Researcher: The target is the ribonuclease P protein component from Erysipelotrichia, and the binder is a 74-residue minibinder.

Target: MRKSEDFHRIIHASRFVKNQLFVVYFQPNDLNAVRVGISIPKKIGIAVTRNKIKRQIKAILRETLDVSTSIDYVIVPKHNYNVEEFNKSHDALKGLLEKIGDHNFEKIN

Starting binder: QSLREIVREKLPKLEAAKSAEEAVAIFMALNRELMRVAGPEEDGGIRPAVMDADTLGDDYDEATQIFLRIVDSQ

Structure prediction before any mutation:
Amino acid sequence: MRKSEDFHRIIHASRFVKNQLFVVYFQPNDLNAVRVGISIPKKIGIAVTRNKIKRQIKAILRETLDVSTSIDYVIVPKHNYNVEEFNKSHDALKGLLEKIGDHNFEKIN
Amino acid sequence: QSLREIVREKLPKLEAAKSAEEAVAIFMALNRELMRVAGPEEDGGIRPAVMDADTLGDDYDEATQIFLRIVDSQ
């Protein structure tokens, strides 16, 4: 057991962050690029609502996601997501993304 | 291999997951494979792949629900 295994476990345990509206999963990649998946559960709403949620999340990502890194993200809105409360959704997702970016998880020791 | 076959291959493994760490790894691996096969999309900045039952079938939605149940219980 070495520091690298403890560091790896900390990184693995931090590979998702969540709050009341989102779970965000992230993992380093070797692509020299950011890739994003948006996973939309069926029970979050009917098709019109799911399409609006997709557009809202894409808009938040364009504004807040740091694309200069080499990280894969998967973003899952929870079923209590409310399309009528965009500012709440924006702040919730932005906060999780900034937490990932600001922490520099590879320095956790 | 089709997108739906990829989901069918991973779903039983996700159903068997016993911890958040295992569920994250399996669900992330599934989604990374789907993003690779589906290819990119819009502008040169962010190119989100949208994954849902409309594209990937009900098995994908089941995978998402199992995963959320496990992770959200942490």

What is the site like?

Modeller: It spans a sheet face, including target Y25 and V74, an edge strand from V36 to I40, and basic residues on neighbouring helices. All structures and binding outcomes here are computed, not measured.

Researcher: Binder E21 rests against target H12, and binder N31 against target V74. Should I prioritize E21K with N31M?

Modeller: No, predicted binding falls, so the starting design stays. M31 keeps its contact, but K21 finds no steady partner. Added positive charge may suit this basic target poorly, though either edit could be responsible.

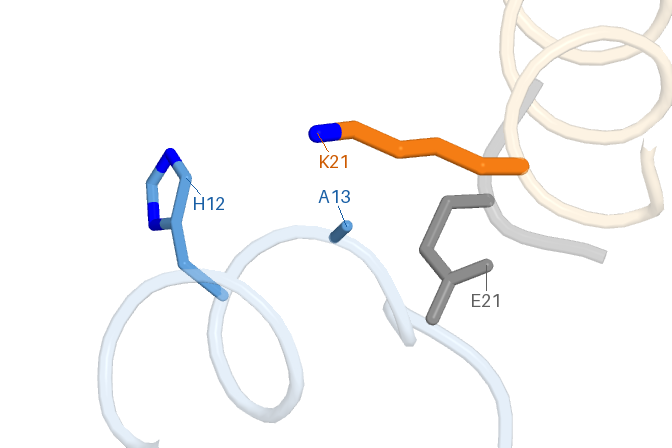
E21K beside target H12 and A13, with the old side chain gray, the new one orange and target residues blue. Dashes in these pictures mark polar contacts in a single prediction; only those that persist from model to model count as bonds in the text.

Researcher: Binder T64 hydrogen-bonds to target S39. What does T64V do to affinity?

Modeller: It raises predicted affinity, making this the best design so far. V64 and binder L68 now both lie against target P41. Swapping a hydroxyl for a methyl probably suits the nonpolar proline ring enough to outweigh the lost hydrogen bond.

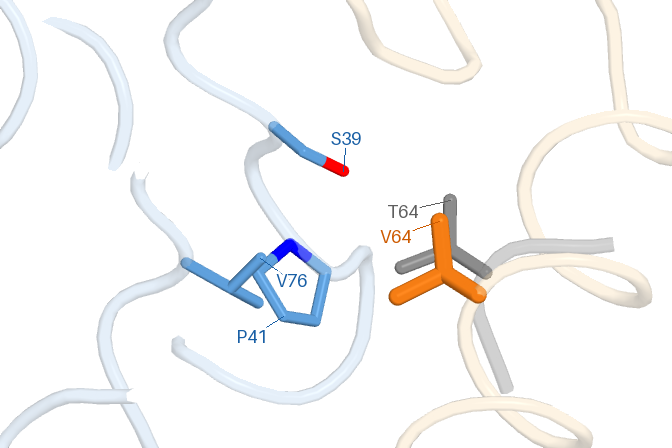
T64V with target S39, P41 and V76.

Researcher: Binder Q65 only grazes target P41 and K43. Is Q65E better, worse or a tie?

Modeller: A predicted tie, so it isn't kept. E65 hydrogen-bonds to target H79, but that may merely replace bonds to water.

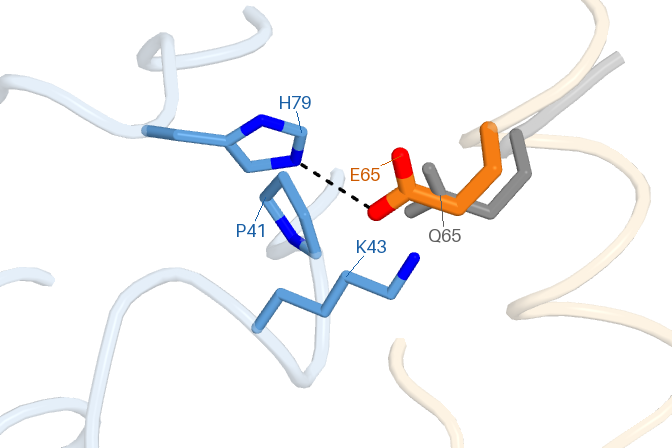
Q65E with target P41, K43 and H79.

Researcher: Binder I46 touches target V34, V36 and V67. Is I46A worth prioritizing?

Modeller: Not particularly; predicted binding is about unchanged, and I46 stays. Alanine retains only the contact with target V67, suggesting that a large side chain contributes little here.

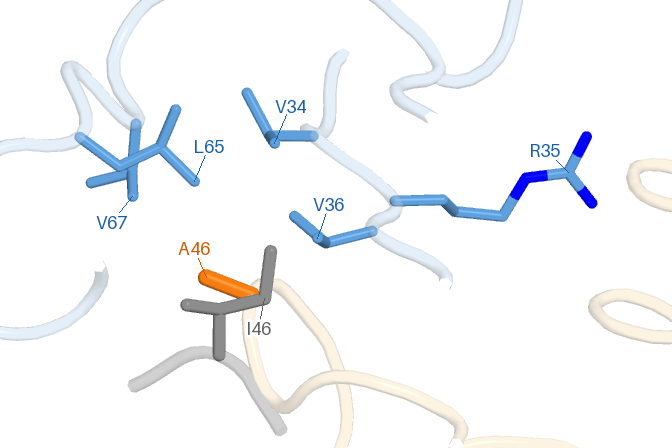
I46A with target V34, V36 and V67.

Researcher: Back at binder Q65, just brushing target P41 and K43, how does Q65M affect affinity?

Modeller: Predicted affinity holds steady, so it isn't adopted. Methionine lies along target K43, probably too exposed to bury much surface.

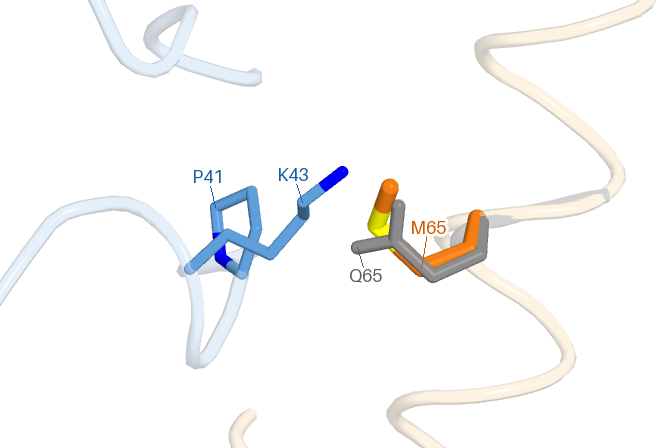
Q65M with target P41 and K43.

Researcher: Binder P48 touches target V36 and I38, and binder A49 pairs with their backbone. Binder M51 touches target G37 and pairs with I38 and I40. How would you tag P48V, A49M and M51L together?

Modeller: Better in the prediction, and this becomes the best design so far. The backbone pairing persists, L51 also reaches target S39, and binder D43 gains a salt bridge to target K58, although a few contacts elsewhere go. Valine favors strands more than proline does, which may help, but no edit can be credited separately.

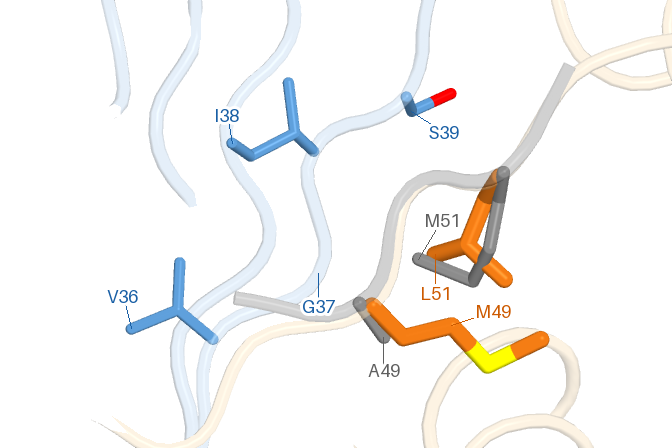
M51L and A49M along target V36, G37, I38 and S39.

Researcher: Binder Q65 now rests on target K43. Should I prioritize Q65E on this background?

Modeller: There's no particular reason to; predicted binding is level, and Q65 stays. E65 again bonds to target H79, apparently an even trade for the K43 contact.

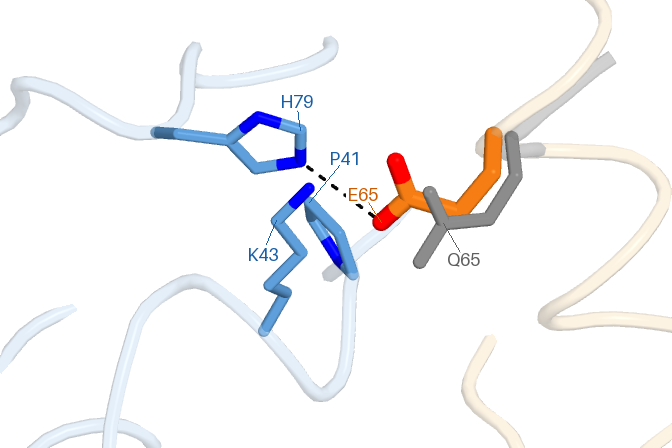
Q65E near target P41, K43 and H79.

Researcher: Binder D72 forms salt bridges with target K18 and K78. What does D72E do alongside Q65E, at the position touching target K43?

Modeller: Nothing meaningful to predicted affinity, so neither is kept. E65 stays against K43, while E72 bridges only to K78. One lysine partner may be enough.

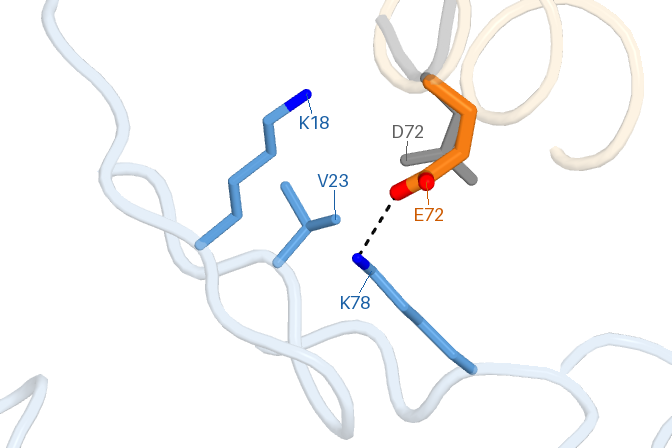
D72E with target K18, V23 and K78.

Researcher: Binder D43 makes salt bridges to target K58 and R62. What's your tag for D43Y?

Modeller: Far worse, by prediction, and it is dropped. The model cannot place this variant reliably, so its contacts are unknown. Replacing an acid between two positive side chains with a bulky neutral ring plausibly removes an anchor.

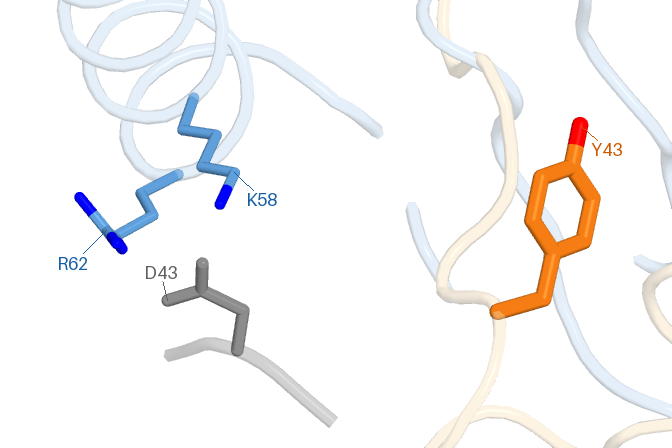
D43Y laid onto the earlier design's pose, with target K58 and R62.

Researcher: Binder F27 touches target Y25, binder P40 touches target R35, and binder D72 bridges to target K18 and K78. Should I prioritize F27H, P40V and D72E together?

Modeller: No, predicted binding falls, so they are set aside. H27 and V40 keep the same partners, and E72 retains only K78. Since D72E was tolerated earlier, suspicion falls on the other two.

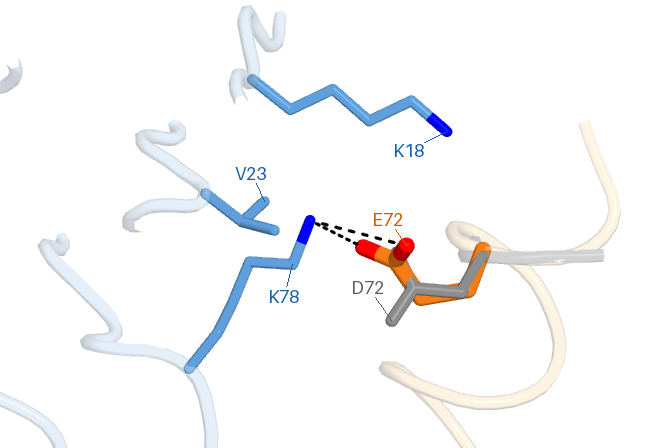
D72E beside target K18, V23 and K78.

Researcher: Binder M35 touches target R35 and V36, binder F67 touches target V23 and Y25, and binder Q74 skims target K18. What do M35A, F67W and Q74N do to affinity?

Modeller: They lower predicted affinity sharply and aren't kept. A35 hardly reaches R35, while W67 and N74 have the same neighbours as before. Binder M28 loses target F26, D72 and V74. A cavity at 35 or crowding at 67 could be shifting the helices.

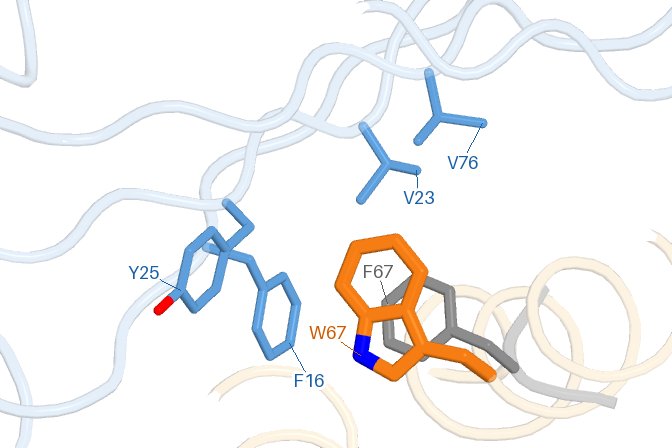
F67W with target F16, V23, Y25 and V76.

Researcher: Take F27H alone, where the binder's phenylalanine lies against target Y25. Better, worse or tie?

Modeller: Worse in the prediction, so F27 stays. Histidine keeps that contact and even adds a hydrogen bond to Y25. This part of the sheet probably prefers a nonpolar ring, since burying histidine means stripping away its water.

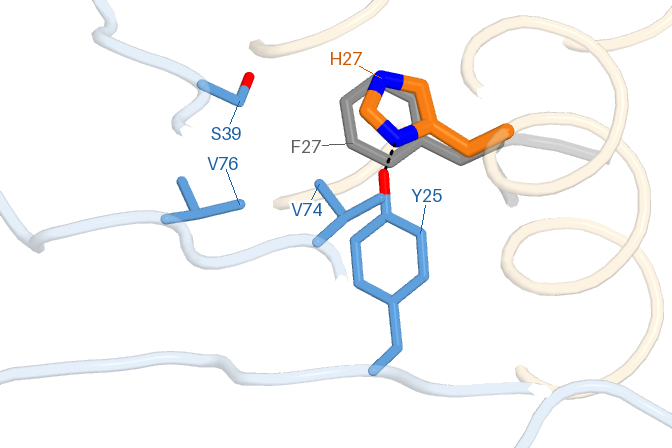
F27H with target Y25, S39, V74 and V76.

Researcher: Binder P40 sits against target R35, and binder Q65 against target K43. Does P40V with Q65E deserve priority?

Modeller: Not especially; predicted binding holds, and neither is adopted. V40 still touches R35, and E65 bonds to target H79. The loop seems to accept either small nonpolar residue.

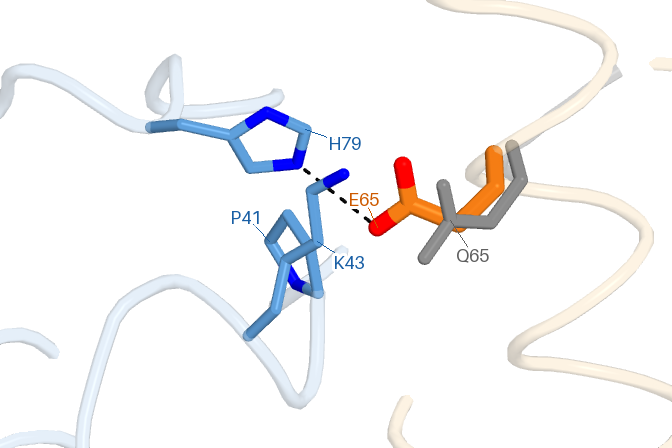
Q65E alongside target P41, K43 and H79.

Researcher: How does affinity respond to F27H with P40V, at the binder positions touching target Y25 and R35?

Modeller: Predicted affinity drops, so the pair is discarded. H27 again hydrogen-bonds to Y25, and V40 stays on R35. Histidine is the likely cause, since it hurts alone and P40V was tolerated without it.

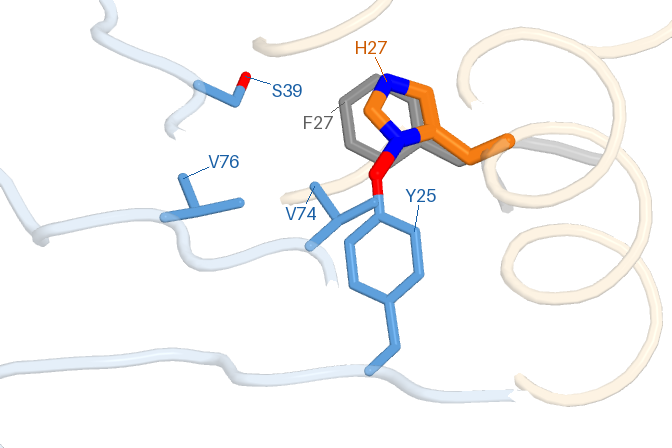
F27H among target Y25, S39, V74 and V76.

Researcher: Binder D72 bridges to target K18 and K78. How do you tag D72E alone?

Modeller: A predicted tie, so D72 remains. The longer acid keeps only the K78 bridge, again suggesting that the link to K18 is dispensable.

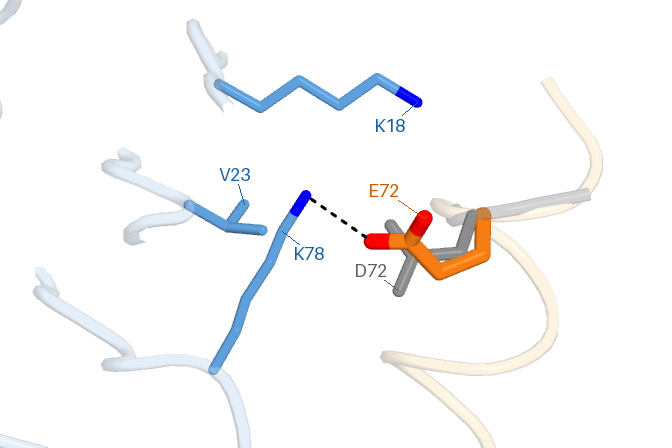
D72E near target K18, V23 and K78.

Researcher: Binder Q65 touches target K43, and binder F67 touches target V23 and Y25. Should I prioritize Q65E with F67A?

Modeller: Yes, predicted binding rises, and this is now the best design so far. E65 bonds to target H79, and the backbone of A67 hydrogen-bonds to target Y25. Binder F27, M28 and L68 gain contacts with target V74, S14 and V23, respectively. Q65E alone was neutral, which points to F67A, though it is only seen in this pairing. Removing the ring may let the helices settle closer.

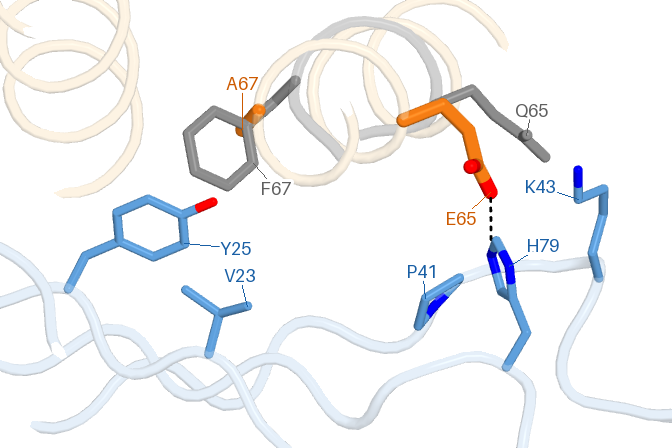
Q65E and F67A with target V23, Y25, K43 and H79.

Researcher: Binder M49 pairs with the backbone of target V36 and I38, and binder Y60 hydrogen-bonds to target S39. What do M49E and Y60T do to affinity?

Modeller: They cut predicted affinity steeply and aren't kept. E49 holds its backbone bonds, but T60 has no stable contact. Binder L51 loses its bond to target I40, and binder D43 its bridge to target K58. Either a charge on the paired strand or the missing tyrosine could be loosening the interface.

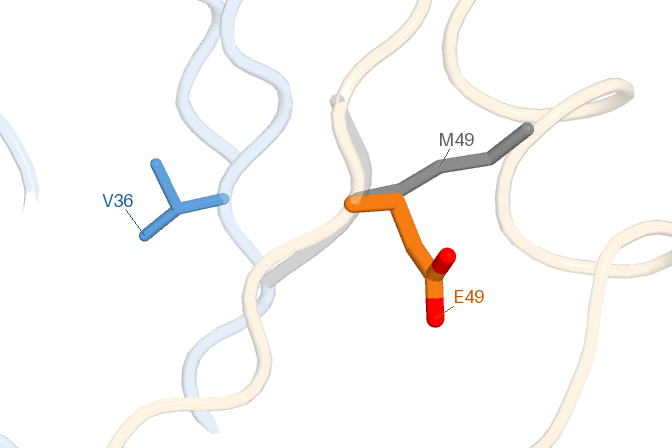
M49E beside target V36.

Researcher: Which design is best overall?

Modeller: The one carrying P48V, A49M, M51L, T64V, Q65E and F67A. It is predicted to bind far better than the start, with a confidently modelled interface.

Final binder: QSLREIVREKLPKLEAAKSAEEAVAIFMALNRELMRVAGPEEDGGIRVMVLDADTLGDDYDEAVEIALRIVDSQ

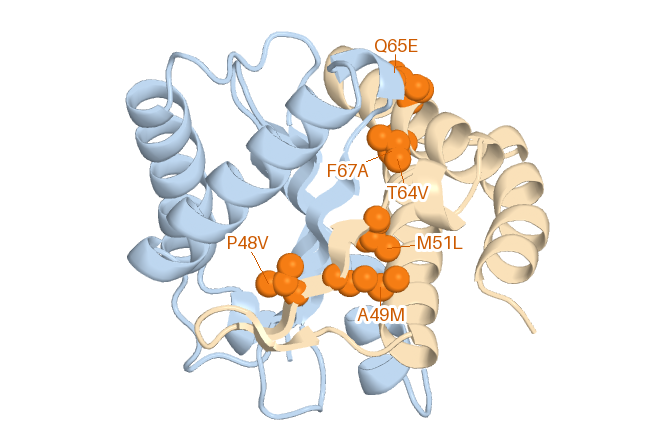
The final complex, with the target pale blue, the binder pale orange and side chains that differ from the start as orange spheres.

Researcher: What does this target want from a binder?

Modeller: The predictions favor a strand, binder 47 to 51, paired with target V36 to I40 and carrying nonpolar side chains at 48, 49 and 51. Across the sheet, they favor nonpolar packing from binder V24, F27, M28, L68 and V71, with valine at 64 against target P41 and probably a small residue at 67.

Acids meet the target's basic residues, notably binder D43 at target K58 and R62. Binder D52, D54 and D58 also form salt bridges, but are untested. Binder positions 40, 46 and 65 look tolerant, and 72 accepts either acid.

The predictions argue against histidine at 27 and tyrosine at 43. They also disfavor E21K with N31M, M35A with F67W and Q74N, and M49E with Y60T, though individual blame is unresolved. An extra hydrogen bond alone is no sign of better predicted binding.